Minibinder designs against a bacterial DUF1801 protein

The target is a DUF1801 domain-containing protein from bacteria, and the sequence used here may represent just one domain of it. Its binding site consists mostly of loops, together with several side chains presented by strands.

Target sequence: MAAAGIVTADAGVFTEMVAASAPTVRDLALAARALIFDVEPRTVEVVWPRQRTAGYGTGAKKLTEQFCWLAPYKQHVTFGFFYGSELPDPSGILAPAQHVPGARHPMRHVKITRPEQLDSEALRAMVKVATTHRVPPLPPRDN

The binder is a 63-residue miniprotein with two helices.

Starting sequence: MTAEELMDLFYTLGGIDLYLEVKLEKSSSEKERARLKRAIRRVDEAMNKTWEAMFKILDEADQ

Computed backbone of the complex, before any changes:
């Protein structure tokens, strides 16, 4: 059970996970979560409370079905992209930068410290592309 | 292991998972499918543990 995540039905588990964070970090985390679901309402969320991370995808499997993740830190929220090196980043919001010597992994992230970053057209567009990048397609909707 | 080495391992395990999933998709033998499903489950468990270890190091370093 410690290694298993919780596939959520609402914001309750995520909200509890960030409850101990500083109020500004908690607000940023909830807003980052809201951005993901606004871009793709059918997103599957898995929360690992002990790890203090949440993953987002078209299914629950880490990496192979998830396109991004969130983690609250002491003074910021990390908005991670499992294959961020392969996503368009014309505004240069990802770290590490796409062509850093010695960077061997596709993982990239955005350090969220301010609410206006979550209103960013660049971040929203990146999340939109990520929802179909290297993850299984979502099933057709019933209606 | 360093956080970088754990990240290497995480993505390596992801590649193995995808390889096994492709083999499972093409398999019609119930015995082979059962073996593949067990292997996939073990790889997934390893990926989750690798992530946890890596994240603890990165979280501690973010001070």
């Amino acid at each position: 059970m410690a290694a298993a995540g919780i596939v959520t039905a609402d914001a309750g588990v995520f909200t509890e996970m960030v409850a101990a964070s500083a109020p500004t970090v908690r607000d940023l985390a909830l807003a980052a979560r809201a951005l993901i679901f606004d871009v793709e309402p059918r997103t599957v969320e898995v929360v690992w409370p002990r790890q203090r991370t949440a993953g987002y995808g078209t299914g629950a499997k880490k990496l192979t079905e998830q396109f991004c993740w969130l983690a609250p830190y002491k003074q910021h929220v990390t908005f991670g992209f499992f294959y961020g090196s392969e996503l368009p980043d014309p505004s240069g919001i990802l770290a590490p930068a796409q062509h850093v010597p010695g960077a061997r992994h596709p993982m990239r992230h955005v350090k969220i410290t301010r609410p206006e970053q979550l209103d960013s057209e660049a971040l929203r567009a990146m999340v939109k592309v990520a929802t179909t990048h290297r993850v299984p397609p979502l099933p057709p909707r019933d209606n | 292991m360093t956080a970088e080495e754990l990240m290497d391992l995480f993505y390596t395990l992801g590649g193995i998972d995808l390889y096994l999933e492709v083999k499972l998709e093409k398999s019609s033998s119930e015995k082979e499918r059962a073996r593949l499903k067990r292997a996939i489950r073990r790889v997934d468990e390893a990926m989750n543990k690798t992530w946890e270890a890596m994240f603890k190091i990165l979280d501690e370093a973010d001070q």

At the start, the binder's first helix lies along the target loops that carry Lys61 to Thr64, Phe82 and Tyr83, and His105 to Met107. The second helix crosses target strand residues Thr53, Trp69 and Ala71, and the binder's tail ends beside target Tyr73 and Lys74. All structures and binding changes here are computed predictions, not measurements. Each design is built from, and compared with, the working design, meaning the best one so far.

Design 1. Changing binder Tyr11 to Ile, Trp51 to Gln and Phe55 to Glu gives a predicted loss. In the starting design, Tyr11 nestles among target Leu63, Phe82, Tyr83, Pro106 and Met107 and hydrogen bonds to the Phe82 backbone. Trp51 meets target Lys62, Trp69, Phe82 and Met107, while Phe55 covers target Thr53, Trp69, Ala71 and Tyr73. The variant cannot be placed reliably. Stripping aromatic rings from these largely nonpolar surfaces is a likely cause, though no single substitution can be blamed.

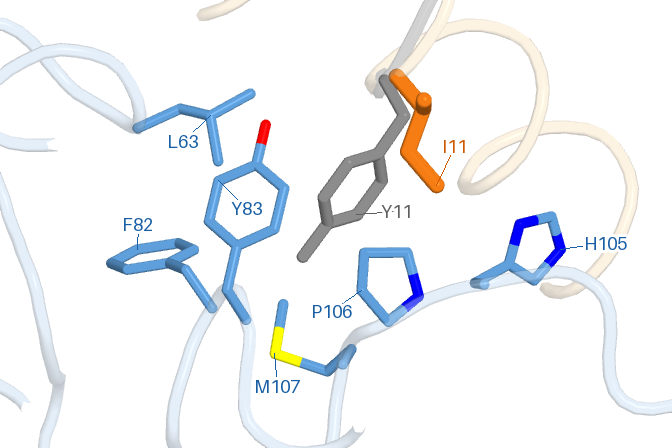
Binder Tyr11 to Ile, laid onto the earlier pose near target Leu63, Phe82 and Tyr83, with the old side chain gray, the new one orange and target residues blue. In every panel, a dashed line is a polar contact in that particular model; a bond that most other predictions lack is treated as absent in the text.

Design 2. Binder Phe10 to Arg, Trp51 to Asp and Phe55 to Trp together produce a large predicted loss. Phe10 normally rests against target Lys62, Leu63 and Phe82, sharing part of that surface with Trp51. No dependable pose emerges, but the substitutions would put charges where two hydrophobic rings sat, and burying a charge is generally costly. The effect of the larger ring at position 55 cannot be separated out.

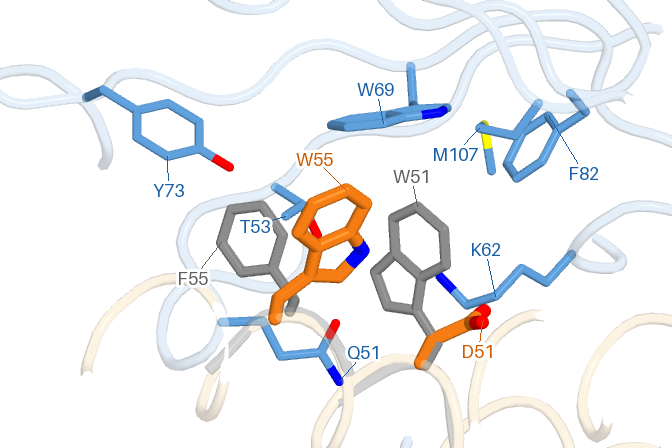
Binder Phe55 to Trp and Trp51 to Asp, laid onto the earlier pose beside target Thr53, Trp69, Tyr73 and Phe82.

Design 3. With binder Tyr11 to Trp alone, predicted affinity decreases. Tryptophan remains aromatic, but it is bulkier and lacks the tyrosine hydroxyl. It may fit less well between target Leu63, Tyr83 and Pro106, or fail to bond to the target Phe82 backbone, although the modelled complex is too uncertain to tell.

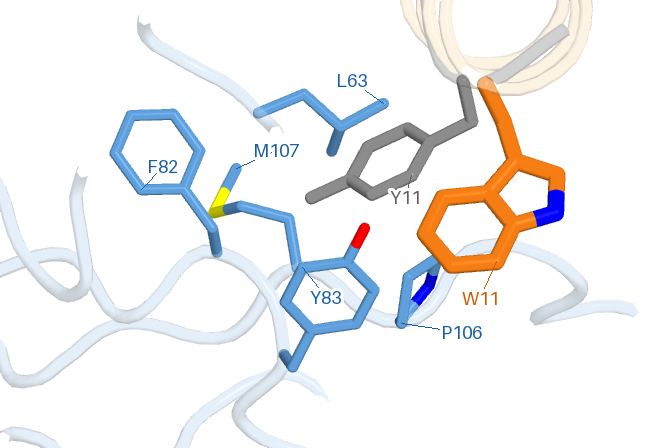
Binder Tyr11 to Trp among target Leu63, Phe82, Tyr83, Pro106 and Met107.

Design 4. The binder takes Phe10 to Ile, Gly14 to Glu and Phe55 to Arg, and the predicted effect is negative. Gly14 only grazes target Leu63 and Thr64, so a glutamate there might crowd that loop. The other substitutions remove the ring beside target Phe82 and bring a charge toward target Trp69 and Ala71. With the new contacts unresolved, any of the three could be responsible.

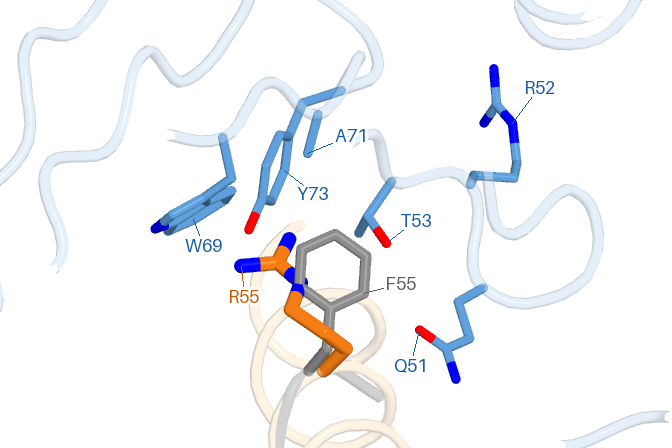
Binder Phe55 to Arg, superimposed on the earlier pose near target Thr53, Trp69, Ala71 and Tyr73.

Design 5. The single binder substitution Asp59 to Tyr brings a large predicted gain. The aspartate hardly reaches target Tyr73, whereas the tyrosine lies against it, suggesting that a ring covers this aromatic residue better than a short, charged side chain can. Elsewhere, binder Trp51 gains a hydrogen bond to target Gln51, while binder Glu52 loses its close contact with that residue. This becomes the working design, and Tyr59 is carried forward.

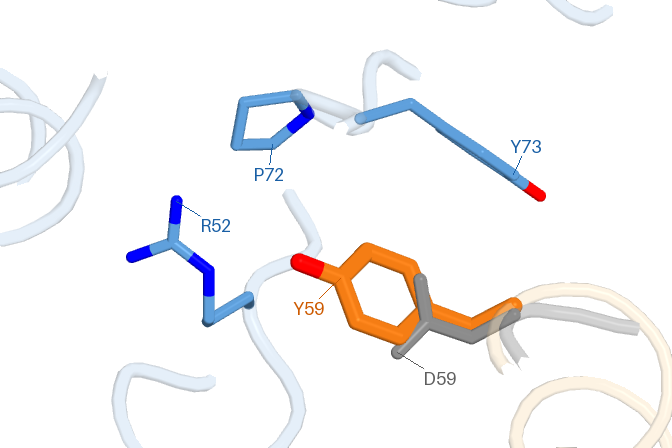
Binder Asp59 to Tyr beside target Arg52, Pro72 and Tyr73.

Design 6. Binder Tyr11 to Val, Asn48 to Glu and Glu52 to His make predicted affinity decrease sharply. Asn48 only brushes target Trp48 and Lys62, and Glu52 is now marginal at target Gln51. Tyr11 has far more packing to lose, along with its hydrogen bond, so the small valine is the main suspect. There is no trustworthy structure to confirm that.

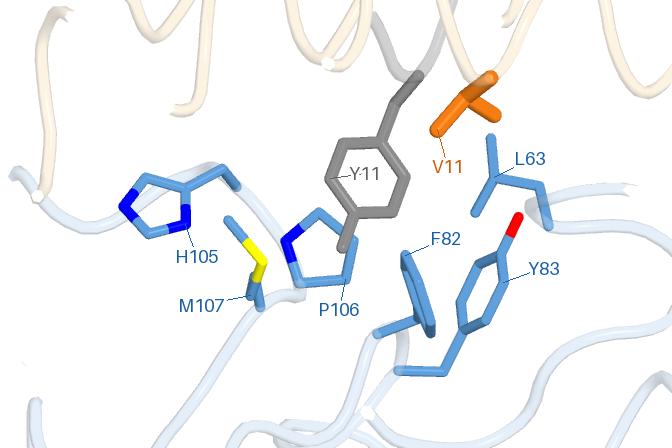
Binder Tyr11 to Val near target Leu63, Phe82, Tyr83 and Pro106.

Design 7. For binder Phe10 to Leu, Asp17 to Phe and Asp62 to His, the predicted effect is strongly negative. In the working design, Asp17 forms a salt bridge with target Lys61, and Asp62 touches target Tyr73. The variant's placement is uncertain, but phenylalanine cannot supply that charge pairing, and leucine lacks the flat ring that Phe10 offers to target Leu63 and Phe82. Both may contribute.

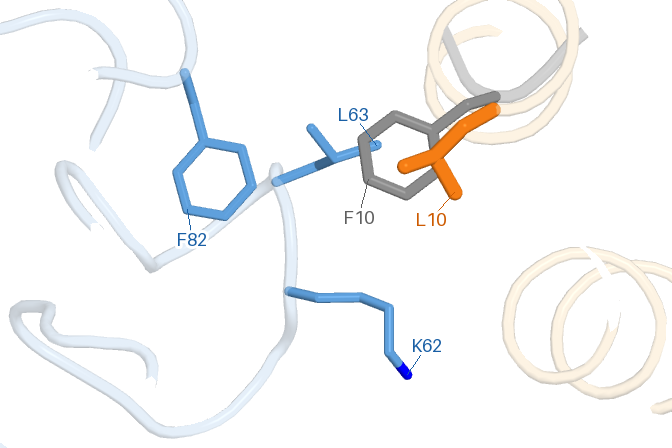
Binder Phe10 to Leu beside target Lys62, Leu63 and Phe82.

Design 8. Combining binder Tyr11 to Met, Glu52 to Asp and Asp62 to Leu leads to a large predicted loss. Methionine is hydrophobic, but it is flexible and cannot reproduce the hydrogen bond from Tyr11 to the target Phe82 backbone. That explanation is tentative, since no reliable complex is obtained and the side chains facing target Gln51 and Tyr73 change too.

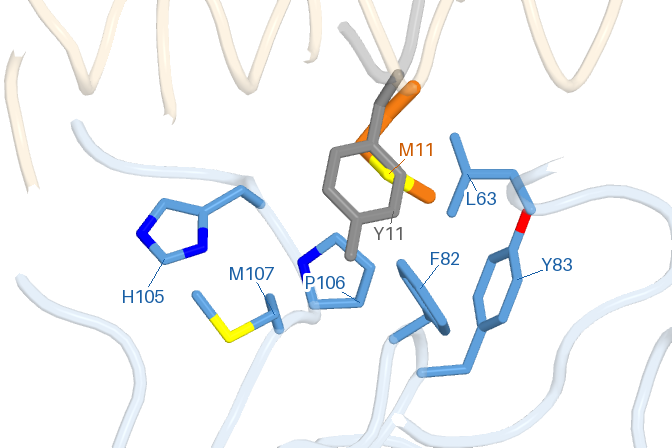
Binder Tyr11 to Met among target Phe82, Tyr83, Pro106 and Met107.

Design 9. Binder Asp8 to Gln, Asn48 to Tyr and Tyr59 to Trp yield a predicted loss. Gln8 still touches target Arg104 but gives up the aspartate's salt bridge. Tyr48 makes fuller contact than the asparagine did, reaching target Ala3, Trp48 and Gln51, and Trp59 keeps target Tyr73 while adding Lys74. However, binder Trp51 loses its hydrogen bond to target Gln51, and binder Phe55 parts from target Trp69. The added bulk apparently does not repay the interactions lost.

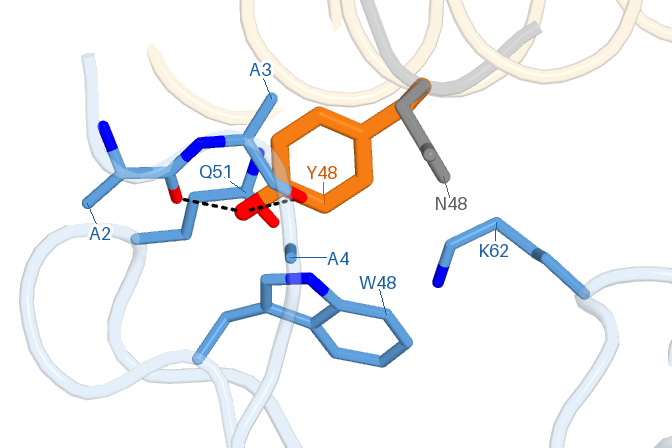
Binder Asn48 to Tyr near target Ala3, Trp48, Gln51 and Lys62.

Design 10. On its own, binder Phe10 to Ile causes a large predicted loss. The ring's contacts with target Lys62, Leu63 and Phe82 give way to a complex with no well-defined arrangement. Since isoleucine is also nonpolar, this patch seems to need the reach or flat shape of phenylalanine as well as its hydrophobicity.

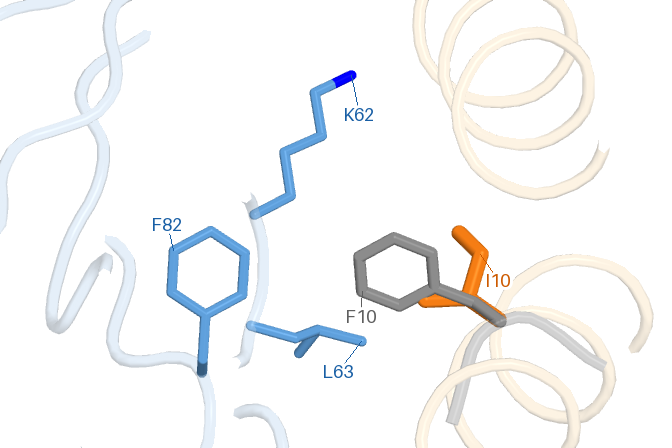
Binder Phe10 to Ile next to target Lys62, Leu63 and Phe82.

Design 11. Binder Tyr11 to Phe removes only a hydroxyl, and predicted affinity decreases. The ring stays against target Leu63, Tyr83 and Pro106 and adds packing with target Phe82, His105 and Met107, but the backbone hydrogen bond is gone. Binder Trp51 also loses its bond to target Gln51, which binder Glu52 touches again. The hydroxyl appears to contribute something that broader nonpolar contact does not replace.

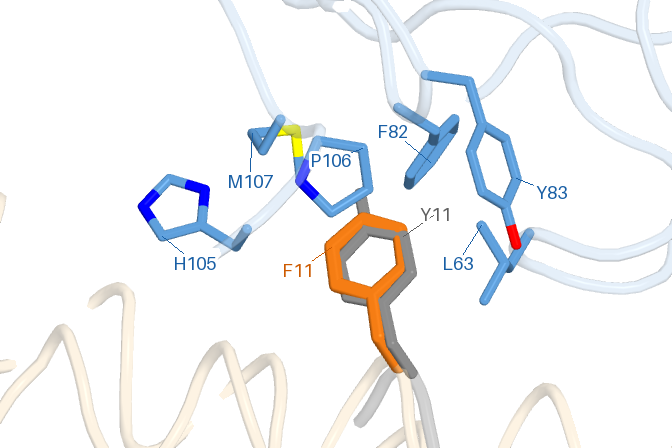
Binder Tyr11 to Phe among target Leu63, Phe82, Tyr83, His105 and Met107.

Design 12. When the binder carries Phe10 to Val, Tyr11 to Trp and Glu52 to Ser, the predicted effect is strongly negative. Neighboring side chains that both meet target Leu63 change in opposite directions, one shrinking and one growing. Their fit probably matters more than the slight contact of Glu52 with target Gln51, though the variant's own contacts cannot be established.

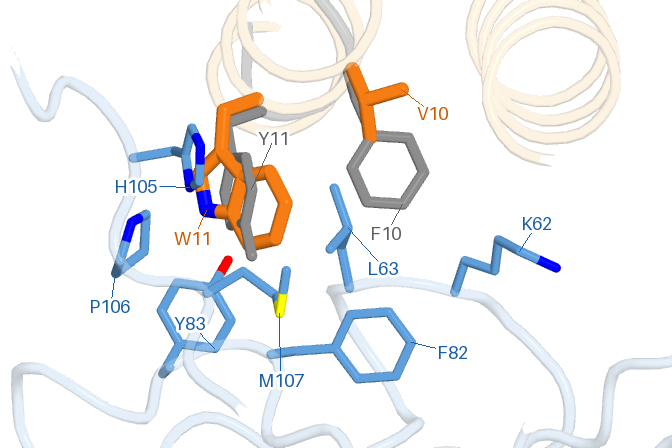
Binder Tyr11 to Trp and Phe10 to Val near target Lys62, Leu63, Phe82 and Tyr83.

Design 13. Binder Asp17 to Glu, Leu18 to Ile and Asp62 to Leu result in a predicted loss. The longer Glu17 touches and hydrogen bonds to target Thr64 instead of pairing with target Lys61, so keeping a charge does not guarantee keeping its salt bridge. Ile18 meets target Thr64 as the leucine did. Leu62 has no stable partner where Asp62 had target Tyr73, and binder Trp51 loses its bond to target Gln51. The cost may be spread across these changes.

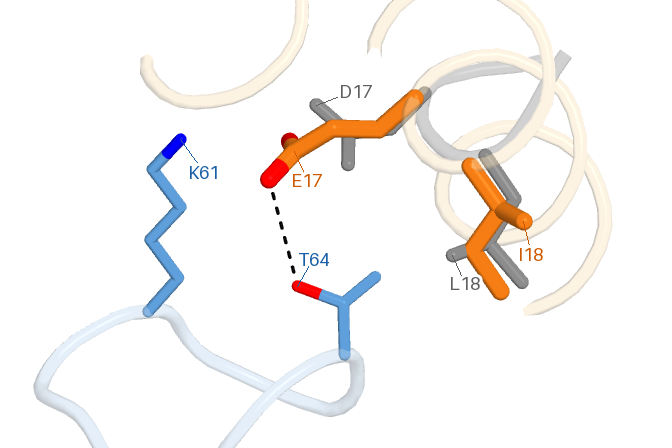
Binder Asp17 to Glu and Leu18 to Ile beside target Lys61 and Thr64.

Design 14. With binder Tyr11 to Val as the only substitution, predicted affinity decreases steeply. Valine cannot make the side-chain hydrogen bond to the target Phe82 backbone and is probably too short to span target Leu63, Tyr83 and Pro106. Its pose is unresolved, but the result shows that this substitution could by itself account for a loss like that of design 6.

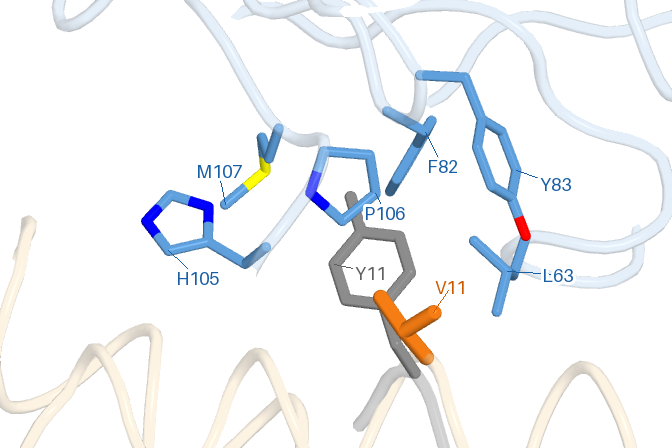
Binder Tyr11 to Val with target Leu63, Phe82, Tyr83 and Met107.

Design 15. Binder Tyr11 to Trp, now in the presence of Tyr59, gives a large predicted loss. Here the tryptophan can be placed, and it contacts target Leu63, Phe82, Tyr83, His105, Pro106 and Met107. Binder Asp8, Glu52 and Leu58 also gain packing with target Arg104, Gln51 and Tyr73, respectively. Yet the hydrogen bonds to the target Phe82 backbone and from binder Trp51 to target Gln51 both disappear. Phenylalanine loses the same bonds at less cost, which suggests that tryptophan's size or shape is a further liability.

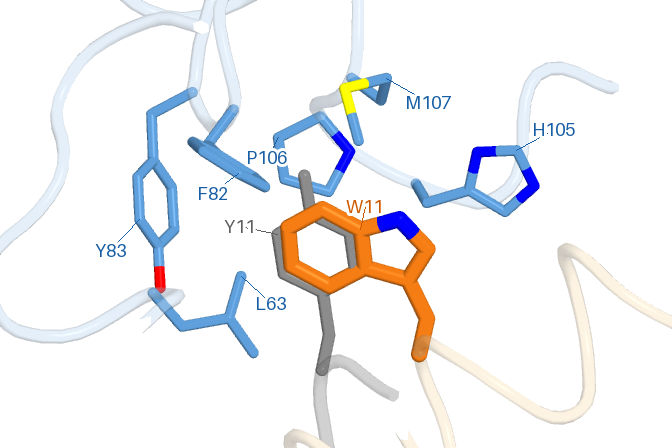
Binder Tyr11 to Trp with target Phe82, Tyr83, His105, Pro106 and Met107.

Design 16. Binder Glu21 to Thr, Met47 to Val and Gln63 to Trp together produce a large predicted gain. Where Gln63 only skimmed target Lys74, Trp63 settles against target Tyr73. Val47 contacts target Lys62, whereas the methionine met target Leu63, and binder Asn48 now also leans on target Lys62. Thr21 gives up the glutamate's salt bridge and scarcely reaches target Lys61, but binder Asp44 comes into contact with that lysine. Binder Leu18 leaves target Thr64. More aromatic cover for Tyr73 would echo design 5, although the rearrangement around the lysines could matter as much. All three substitutions pass into the new working design.

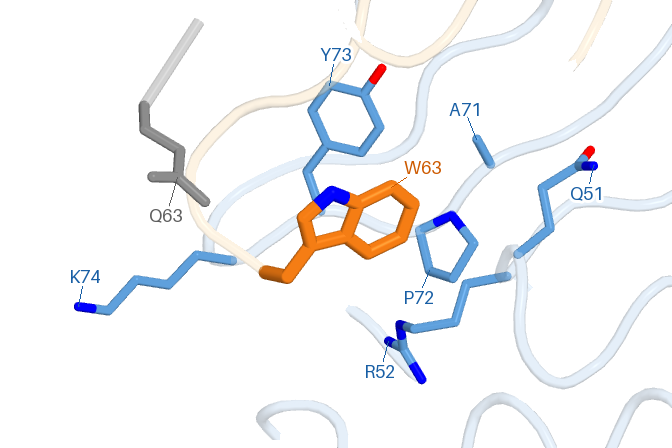
Binder Gln63 to Trp near target Pro72, Tyr73 and Lys74, with the old binder laid onto the new pose.

Design 17. After binder Phe10 to Ile, Tyr11 to Met and Trp51 to Leu, predicted affinity decreases greatly. The original rings all gather around target Phe82, with Tyr11 bonding to its backbone and Trp51 to target Gln51. The replacements stay hydrophobic but offer neither flat faces nor hydrogen bond donors, which plausibly explains why no convincing pose is found.

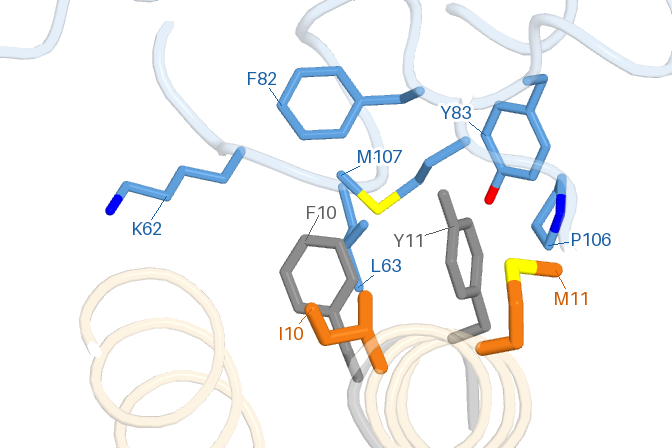
Binder Tyr11 to Met and Phe10 to Ile beside target Lys62, Leu63, Phe82 and Tyr83.

Design 18. For binder Trp51 to Tyr alone, the predicted effect is strongly negative. Tyrosine keeps the contact with target Lys62 but loses target Trp69, Phe82 and Met107, as well as the hydrogen bond to target Gln51. Binder Asp44 and Asn48 also lose their packing against target Lys61 and Lys62. A single ring seems too small to bridge the surface that tryptophan spans, and the working design is unchanged.

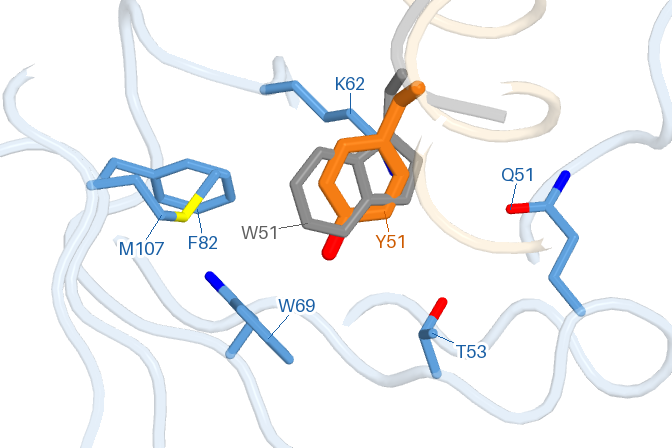
Binder Trp51 to Tyr among target Gln51, Lys62, Trp69, Phe82 and Met107.

The best design overall is design 16, which carries Glu21 to Thr, Met47 to Val, Asp59 to Tyr and Gln63 to Trp. It shows a large predicted gain over the start, and its interface is modelled with confidence.

Final sequence: MTAEELMDLFYTLGGIDLYLTVKLEKSSSEKERARLKRAIRRVDEAVNKTWEAMFKILYEADW

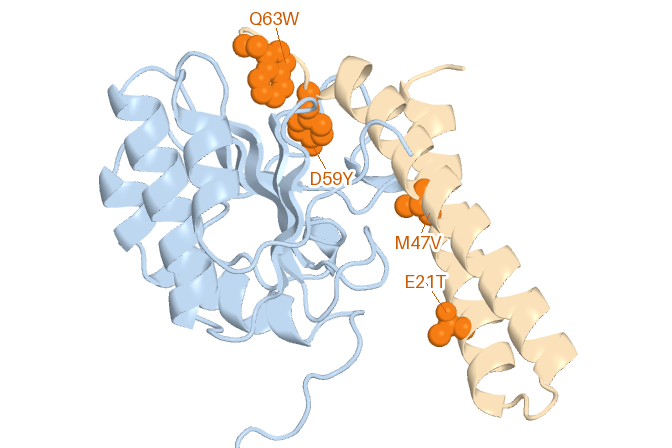
The whole final complex, with the target pale blue, the binder pale orange and the side chains that differ from the start as orange spheres.

The predictions favor a binder with an aromatic core around target Phe82: phenylalanine at position 10, tyrosine at 11 with its hydrogen bond to the target backbone, and tryptophan at 51 reaching across to target Trp69 and Met107. Single substitutions support each of these. Binder Phe55 covers the neighboring strand surface and looks worth keeping, though it is only ever changed in combination.

Beyond that core, the predictions favor aromatic contact with target Tyr73, clearly from binder Tyr59 and possibly from Trp63. They are also consistent with keeping acidic partners for target Lys61, supplied by binder Asp17 and Asp44 in the final complex, and a compact nonpolar residue at position 47 beside target Lys62. They argue against aliphatic or charged replacements for the core rings, and against exchanging one aromatic for another at positions 11 and 51. Extra contact is not by itself a predicted gain, particularly when it comes at the expense of a hydrogen bond or salt bridge.